The target is CheD, a probable chemoreceptor glutamine deamidase from bacteria of the candidate phyla. Its binding site consists mostly of loops, which offer exposed backbone alongside several hydrophobic side chains.

Target sequence: MRIGIGEIGALRNEGEILSSGIGSCVLVVLYDSNTKVGGAAHILLPDERYSKSDRNENRFPKPAIINLLKEMERLGAEKTKIFARLIGGSSMFETDNHEPIGNKNVSSCRQVLTELGVPITGEDTGGTWGRSVNFNIETGKIKVTTYRIGIKEL

The starting design is a 70-residue minibinder: SMDIYEQWYIEAEELAEAASEGDLEKFRKKLNSFSKGMTKEERIKFVKKFIEGYNPSEEVKELLYEILNQ

In silico complex, binder last:
């Protein structure tokens, strides 16, 4: 299953969730290891105030994470068992005197997960490079590939 | 509030998605639409930073270089 910008998706027991070309976006990966239900949300913008058109709410952390949690619960996940990992939020372009949007995306995702009581157990965020993700549902392991750093496992 | 570099981040994400899908026609259309509002200096900076950040394929680099000749 491939997850693009503003998309969410979840699987149970087996399969892989793939996402590529992650720059300032944040991929929010949720997992329940007890039920082997996992999912991801590909976040583009910190909140709705950054968009002139609000046709796809799943581009923003709060609605995307809520909708992803609902999909995972529909597949049998137990909310109290779900934990999160965050990937992305890079800053490739210079900015004058204010926080890069990648940092804002990461901060917004952290805040929403805290409000919803979902613990964050790992991150691969920041830097100046693009990332690709392979999330294995059976194992719960995330392989993060970057041009300059190589391969990491979360 | 969204500045010019915040817009560059958003457009770069959409371009990188098109590149990762292998959809060179979609990439070209998005790139041409986005770059029309840029100065030559901005185009050079954007292309350099995009290549440094994503290390795209040779085909994608060729499309990026086209906007420098406009």
């Amino acid at each position: 299953m491939r997850i693009g910008i503003g998309e969410i998706g979840a699987l149970r027991n087996e399969g892989e969730i793939l996402s590529s070309g992650i720059g300032s976006c944040v991929l929010v990966v949720l997992y329940d290891s007890n039920t082997k239900v996992g999912g991801a949300a590909h976040i583009l913008l910190p909140d709705e105030r950054y968009s002139k058109s609000d046709r796809n709410e799943n581009r923003f952390p709060k609605p995307a994470i809520i909708n992803l949690l609902k999909e995972m619960e529909r597949l049998g996940a137990e909310k109290t068992k779900i934990f999160a990992r965050l990937i992305g939020g890079s800053s490739m372009f210079e900015t004058d005197n204010h926080e890069p949007i990648g940092n804002k995306n990461v901060s917004s995702c952290r805040q929403v997960l805290t409000e919803l009581g979902v613990p964050i157990t790992g991150e691969d965020t920041g830097g100046t490079w693009g990332r690709s993700v392979n999330f294995n549902i059976e194992t719960g392991k995330i392989k993060v590939t970057t041009y300059r750093i190589g391969i990491k496992e979360l | 509030s969204m500045d010019i570099y915040e817009q560059w981040y958003i457009e770069a994400e959409e371009l990188a998605e098109a590149a990762s899908e292998g959809d060179l026609e979609k990439f070209r259309k998005k790139l041409n639409s986005f770059s029309k509002g840029m100065t030559k200096e901005e185009r050079i900076k954007f292309v350099k930073k995009f290549i440094e950040g994503y290390n795209p394929s040779e085909e994608v680099k060729e499309l990026l270089y086209e906007i420098l000749n406009q």

All structures and binding effects described here are computed, and only experiments could confirm them.

The binder's first helix lies across the site, with Tyr9 against target Met92 and Phe93, Glu13 hydrogen bonding to the backbone of target Gly23 through Cys25, and Glu17 to that of target Ile5. From the third helix, Phe46 meets target Phe93, while Gly53 and Tyr54 meet target Gly130. Each mutant makes several swaps in the binder and is compared with the baseline, the best design so far.

The first mutant combines Y5R, E13Y and G53M, and predicted affinity falls. Tyr13 rests against target Gly4, Ile5, Gly21 and His42 but gives up glutamate's backbone hydrogen bonds, while Arg5 lets go of target Glu94 and Thr95. Met53 keeps its bond to target Gly130. The binder shifts, perhaps to accommodate the bulkier side chains, and the starting design remains the baseline.

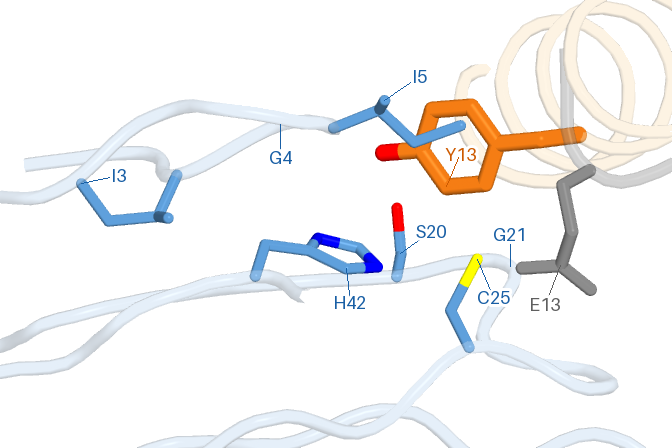
E13Y, with the old side chain in gray, the new one in orange, and target residues including Ile5, Gly21 and His42 in blue. These views use one predicted model apiece and draw its polar contacts as dashes; only those that persist from model to model count as bonds in the text.

Pairing E21K with Y54F is predicted to improve binding. Binder position 21 has no steady contact before or after, and Phe54 covers target Gly21, Gly23, Met92 and Gly130 just as tyrosine does. Shedding a hydroxyl may suit this largely nonpolar patch, though the contacts do not explain the gain. Both swaps enter the baseline.

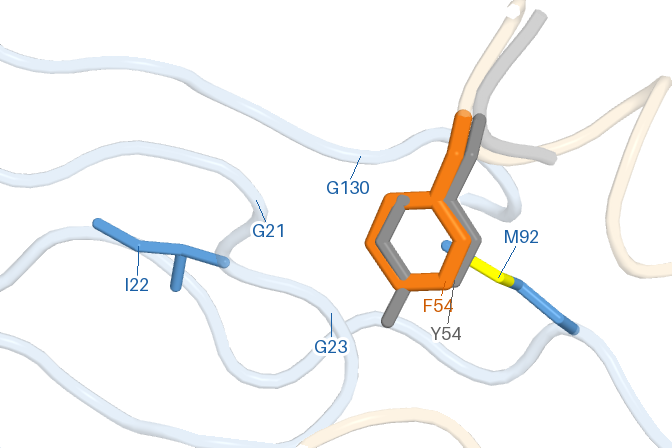
Y54F beside target Gly21, Gly23, Met92 and Gly130.

With E6L, E14K and E52K, the modelled interaction gets weaker. Leu6 trades a salt bridge to target Lys104 for packing against target Tyr50 and Ile101, and binder Tyr9 loses its hold on target Phe93. Both new lysines only graze the target, so the changes around binder positions 6 and 9 are the likelier cause. The baseline stands.

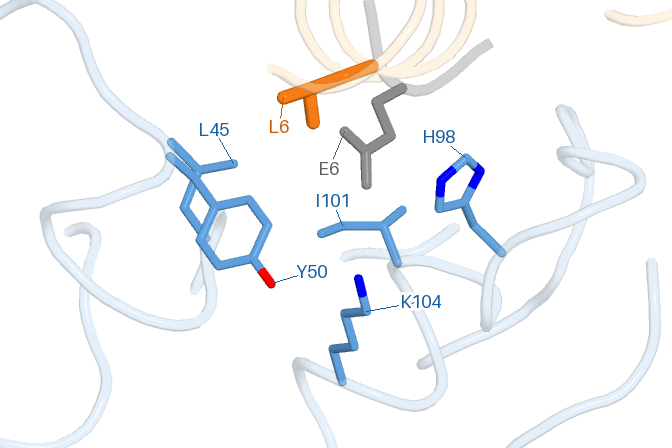
E6L near target Tyr50, Ile101 and Lys104.

M2G, Y5N and E17L together send predicted affinity sharply down. Leucine cannot make the side-chain hydrogen bond that ties Glu17 to the backbone of target Ile5. The smaller Gly2 and Asn5 also give up packing against target Tyr50 and Thr95, and the binder moves. Any of these losses could contribute, and none of the swaps is kept.

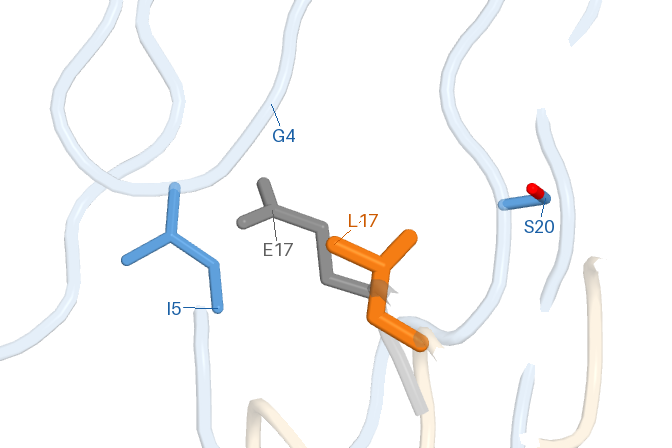
E17L with target Gly4, Ile5 and Ser20.

A mutant carrying A12M, E14H and E17K is predicted to impair binding severely and is set aside. Met12 adds contact with target Met92, and His14 with target Ile5. Lys17 hydrogen bonds to target Ser19 and Ser20 instead of the Ile5 backbone. That backbone may need an acceptor, which a carboxylate supplies and lysine cannot.

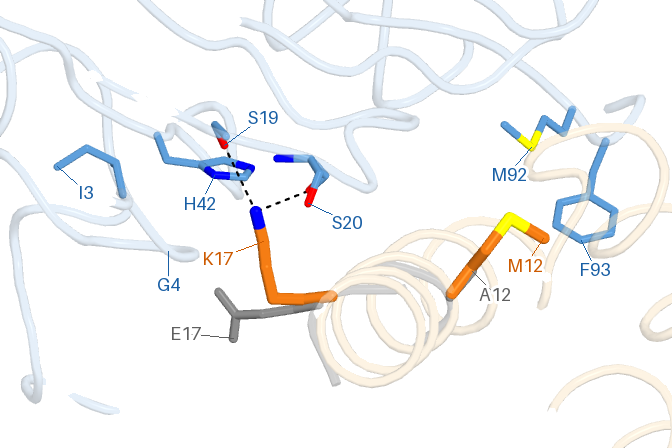
E17K and A12M among target Ser19, Ser20, Met92 and Phe93.

Next come E6D, Y9D and K49G, and predicted affinity rises. Asp6 exchanges the salt bridge with target Lys104 for a hydrogen bond to the backbone of target Ile101. Asp9 packs less widely than tyrosine and bonds to the target backbone at Met92 rather than Phe93, while Gly49 largely releases that phenylalanine. Short acids may pin these loops well enough to offset the lost packing. This becomes the baseline.

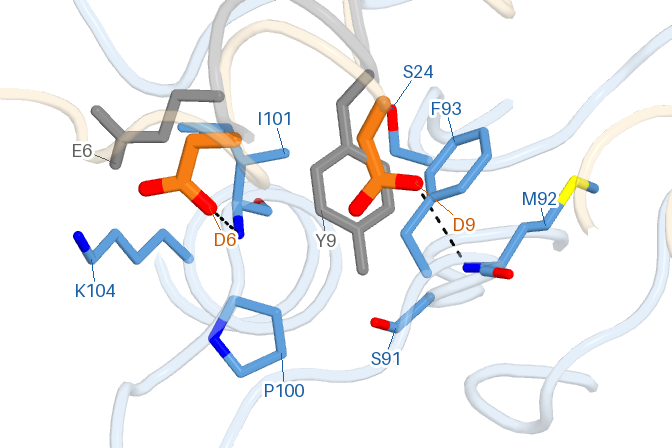
Y9D and E6D with target Met92, Phe93, Ile101 and Lys104.

For E13S, A16K and G53L, predicted affinity falls steeply, and the baseline is unchanged. The mutant cannot be placed reliably on the target, so its contacts are unknown. In the baseline, Ala16 and Gly53 sit directly against target Gly21 and Gly130, and larger residues may not fit there. Serine also removes the carboxylate that reaches target Gly23 through Cys25.

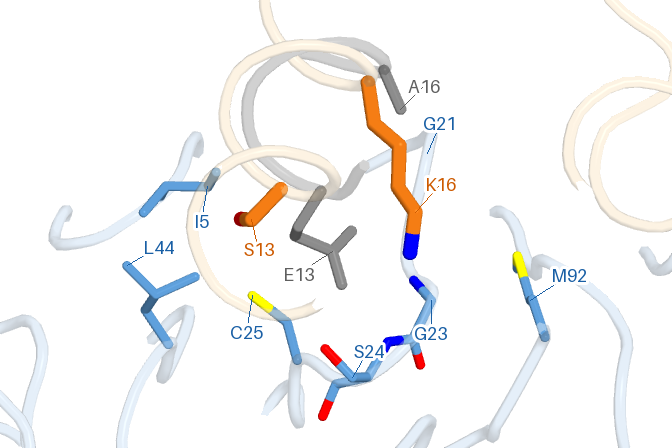
E13S and A16K laid onto the earlier design's pose, near target Gly21, Gly23, Ser24 and Cys25.

When E13S comes with E17D and E52K instead, the modelled interaction gets stronger. Ser13 replaces glutamate's broad contacts with hydrogen bonds to the backbone and side chain of target Ser24. Asp17 keeps the bond to target Ile5 using a shorter, less flexible side chain, and Lys52 leans on target Arg148 in place of a salt bridge. All three are carried forward. Serine is evidently tolerated here, which points to A16K or G53L as the previous mutant's problem.

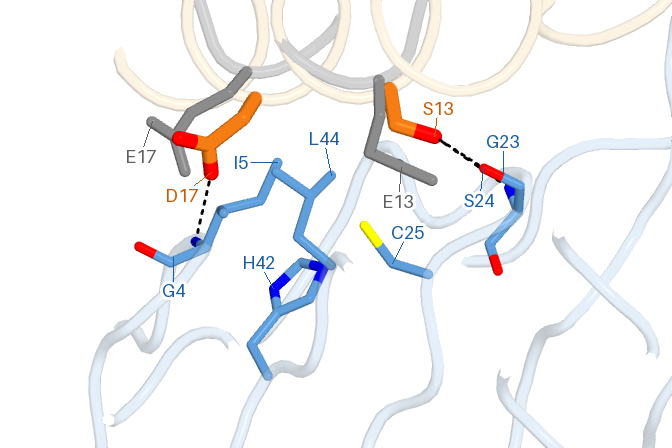
E13S and E17D beside target Gly4, Ile5, Ser24 and Cys25.

Introducing E14M, F46N and N55I makes the modelled interaction much weaker. Met14 still touches target Leu44, but Asn46 loses target Phe93 and Ile55 loses target Tyr147. The binder shifts, breaking the backbone bond from its Gly53 to target Gly130. Phe46 plausibly helps seat the third helix, though its effect is not isolated. The swaps are dropped.

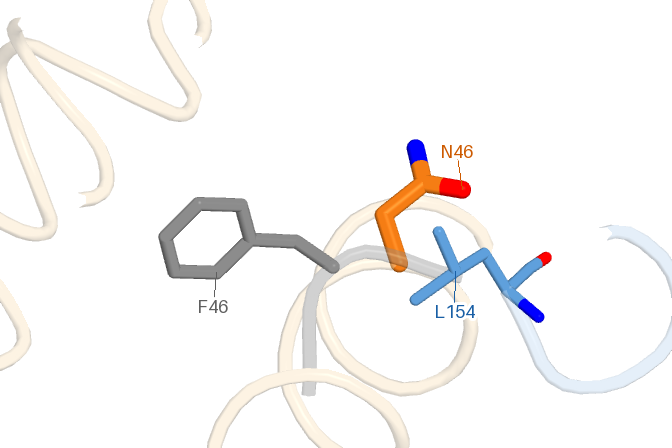
F46N with the old binder laid onto the new pose, showing target Leu154.

D9E, S20A and G49K leave predicted affinity about where it is. The longer Glu9 bonds to the backbone of both target Met92 and Phe93, Lys49 regains contact with that phenylalanine, and Ala20 still meets target Ser20. The added contacts may only repay the cost of ordering longer side chains. The baseline stays.

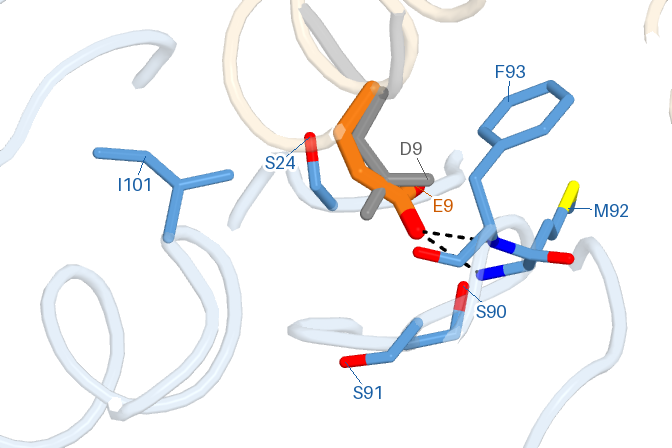
D9E among target Ser24, Met92, Phe93 and Ile101.

The combination of Y5W, F50Y and F54V is predicted to impair binding and is not adopted. Val54 retains only target Met92, leaving the glycine-rich surface that phenylalanine spans. Trp5 keeps target Thr95 but loses Phe93, and binder position 50 remains marginal. Reduced coverage of the target is a reasonable explanation.

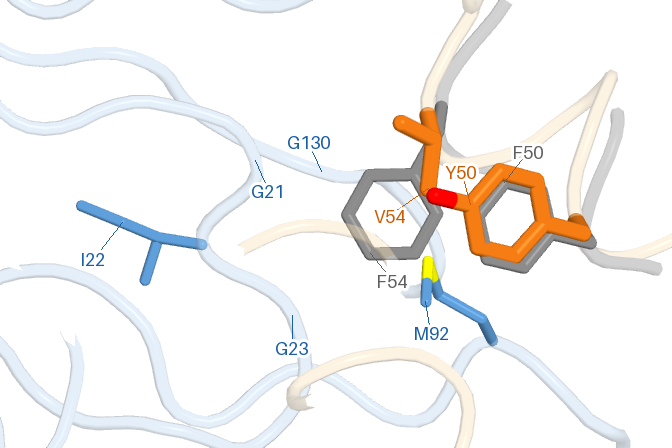
F54V and F50Y with target Gly21, Gly23, Met92 and Gly130.

After I10S, D17E and K45I, predicted affinity falls a long way. Ile10 nestles among target Leu44, Leu45 and Ile101, which the small, polar serine can hardly engage. Glu17 keeps aspartate's contacts and Ile45 stays peripheral. Lost hydrophobic packing is the leading suspect, although a salt bridge from binder Lys21 to target Glu7 also disappears. The baseline is retained.

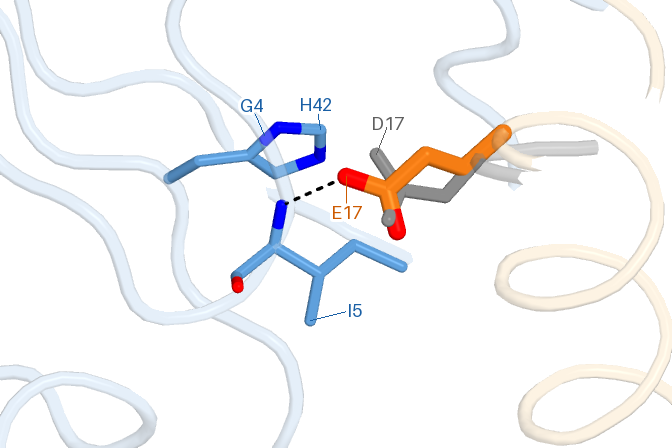
D17E near target Gly4, Ile5 and His42.

With S20D, G49Q and F54L, the modelled interaction is essentially unchanged. Asp20 gains a salt bridge to target Arg2 and hydrogen bonds to target Ser20, and Gln49 reaches target Phe93. Leu54 holds target Gly21 and Met92 but loses Gly23 and Gly130. Gains and losses may cancel, and the swaps go no further.

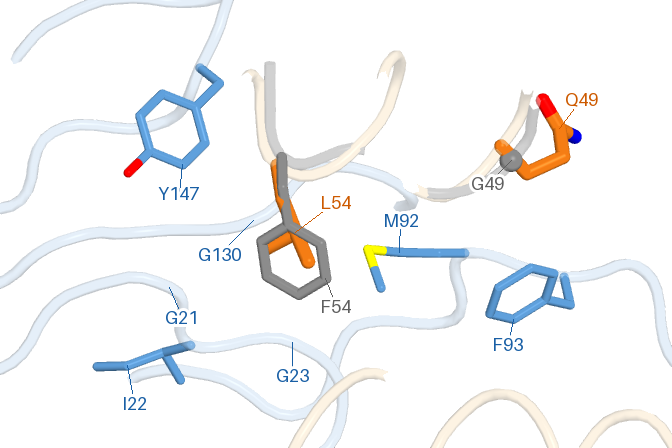
F54L and G49Q beside target Gly21, Met92, Phe93 and Gly130.

D17E, S20R and F50L lower predicted affinity, so the baseline holds. Arg20 brings a positive charge close to target Arg2, while Glu17 loses the bond to target Ile5 and approaches the negative target Glu7. Leu50 gives up a faint contact with target Phe93. Repulsion between like charges probably contributes, as may the loss of binder Ile10's packing against target Leu44.

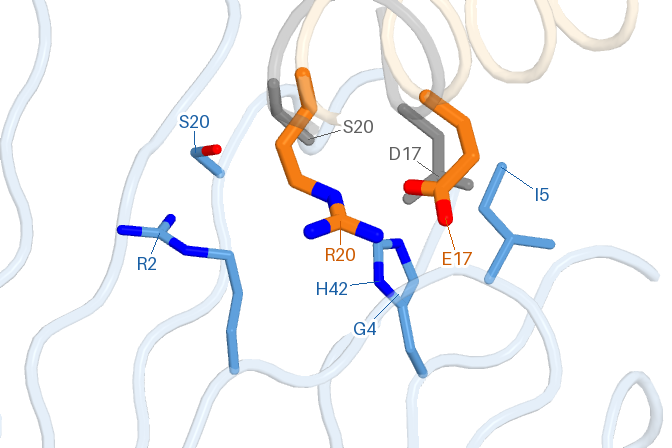
D17E and S20R with target Arg2, Ile5 and Ser20.

Swapping in D3P, K45E and N55G is predicted to improve binding. Pro3, in the loop before the first helix, settles against target His98, where aspartate only skims nearby residues. Binder Asp6 switches a hydrogen bond from target Asn97 to His98. Glu45 remains peripheral, and Gly55 largely withdraws from target Tyr147. Proline may steady the start of the helix, but the credit cannot be separated, and all three join the baseline.

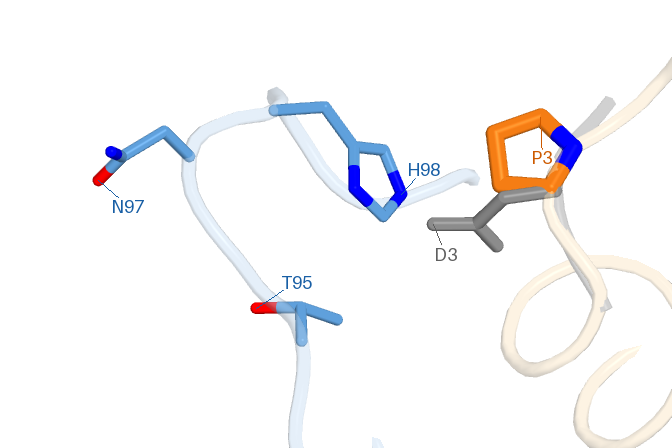
D3P near target Thr95, Asn97 and His98.

For W8M, F54M and G55N, predicted affinity drops markedly. Met8 still contacts target Phe93 and Asn55 recovers target Tyr147, but Met54 merely brushes the target glycines and loses Met92. Flexible methionines may be poor substitutes for broad, rigid rings at these positions. The mutant is discarded.

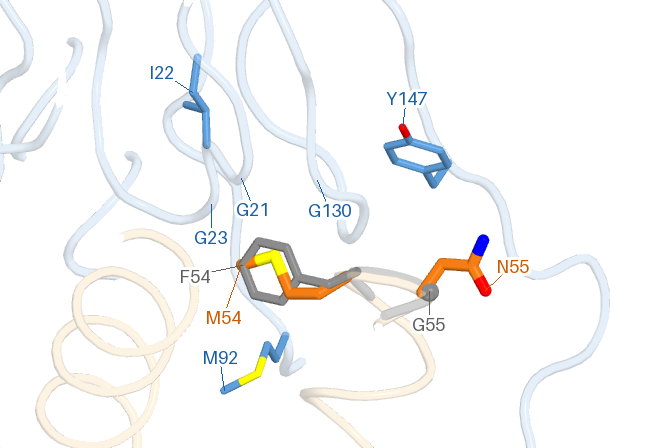
F54M and G55N among target Gly21, Met92, Gly130 and Tyr147.

Under D6F, I10L and F54Y, the modelled interaction weakens. Phe6 lies against target Tyr50, Pro100, Ile101 and Lys104 but forfeits aspartate's hydrogen bonds, and binder Met2 loses target Tyr50. Leu10 and Tyr54 keep their predecessors' partners. The lost bonds may matter most, though the restored hydroxyl could also carry a cost. These swaps are left out.

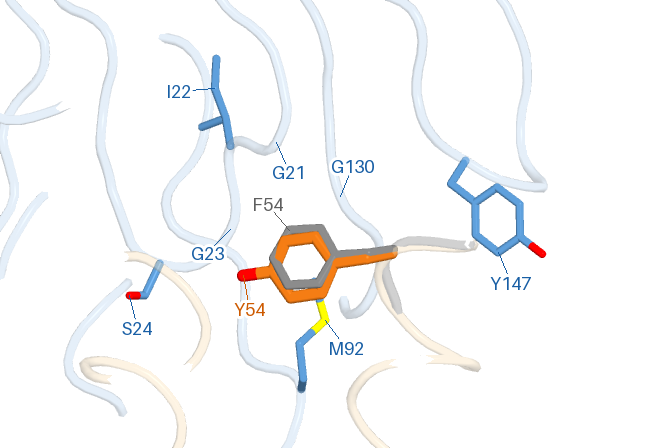
F54Y beside target Gly21, Gly23, Met92 and Gly130.

The best design overall therefore carries D3P, E6D, Y9D, E13S, E17D, E21K, K45E, K49G, E52K, Y54F and N55G, and its predicted binding is far better than that of the starting design.

Final sequence: SMPIYDQWDIEASELADAASKGDLEKFRKKLNSFSKGMTKEERIEFVKGFIKGFGPSEEVKELLYEILNQ

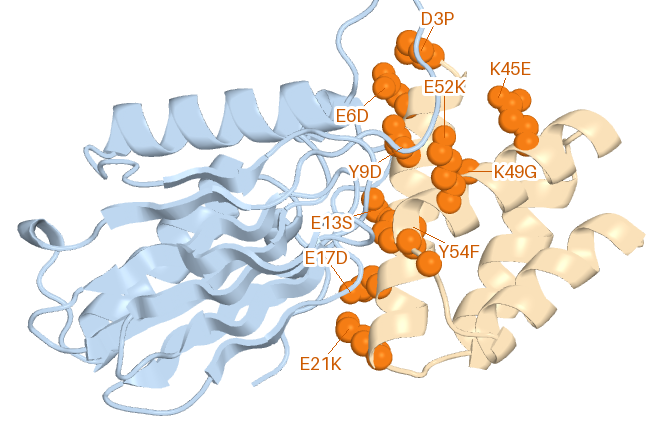
The final complex, with the target in pale blue, the binder in pale orange and side chains that differ from the start as orange spheres.

Against CheD, the predictions favor a first helix that offers short polar side chains to exposed loop backbone: binder Asp6 to target Ile101, Asp9 to target Met92, Ser13 to target Ser24 and Asp17 to target Ile5. Glutamate appears acceptable at position 9, whereas both mutants that restore it at 17 fare worse. Among these polar anchors, binder Ile10 supplies hydrophobic bulk against target Leu44, Leu45 and Ile101. At the edges, binder Pro3 meets target His98 and binder Lys21 pairs with target Glu7.

The predictions also favor aromatic rings, with binder Tyr5, Trp8 and Phe46 around target Phe93, and binder Phe54 across target Met92 and the nearby glycines. Leucine at 54 is tolerated in a mutant that gains contacts elsewhere. Because the swaps come in groups, the cautions are inferences: avoid enlarging binder Ala16 or Gly53, making positions 10 or 46 polar, removing the acids at 6 or 17, or placing a positive charge beside target Arg2.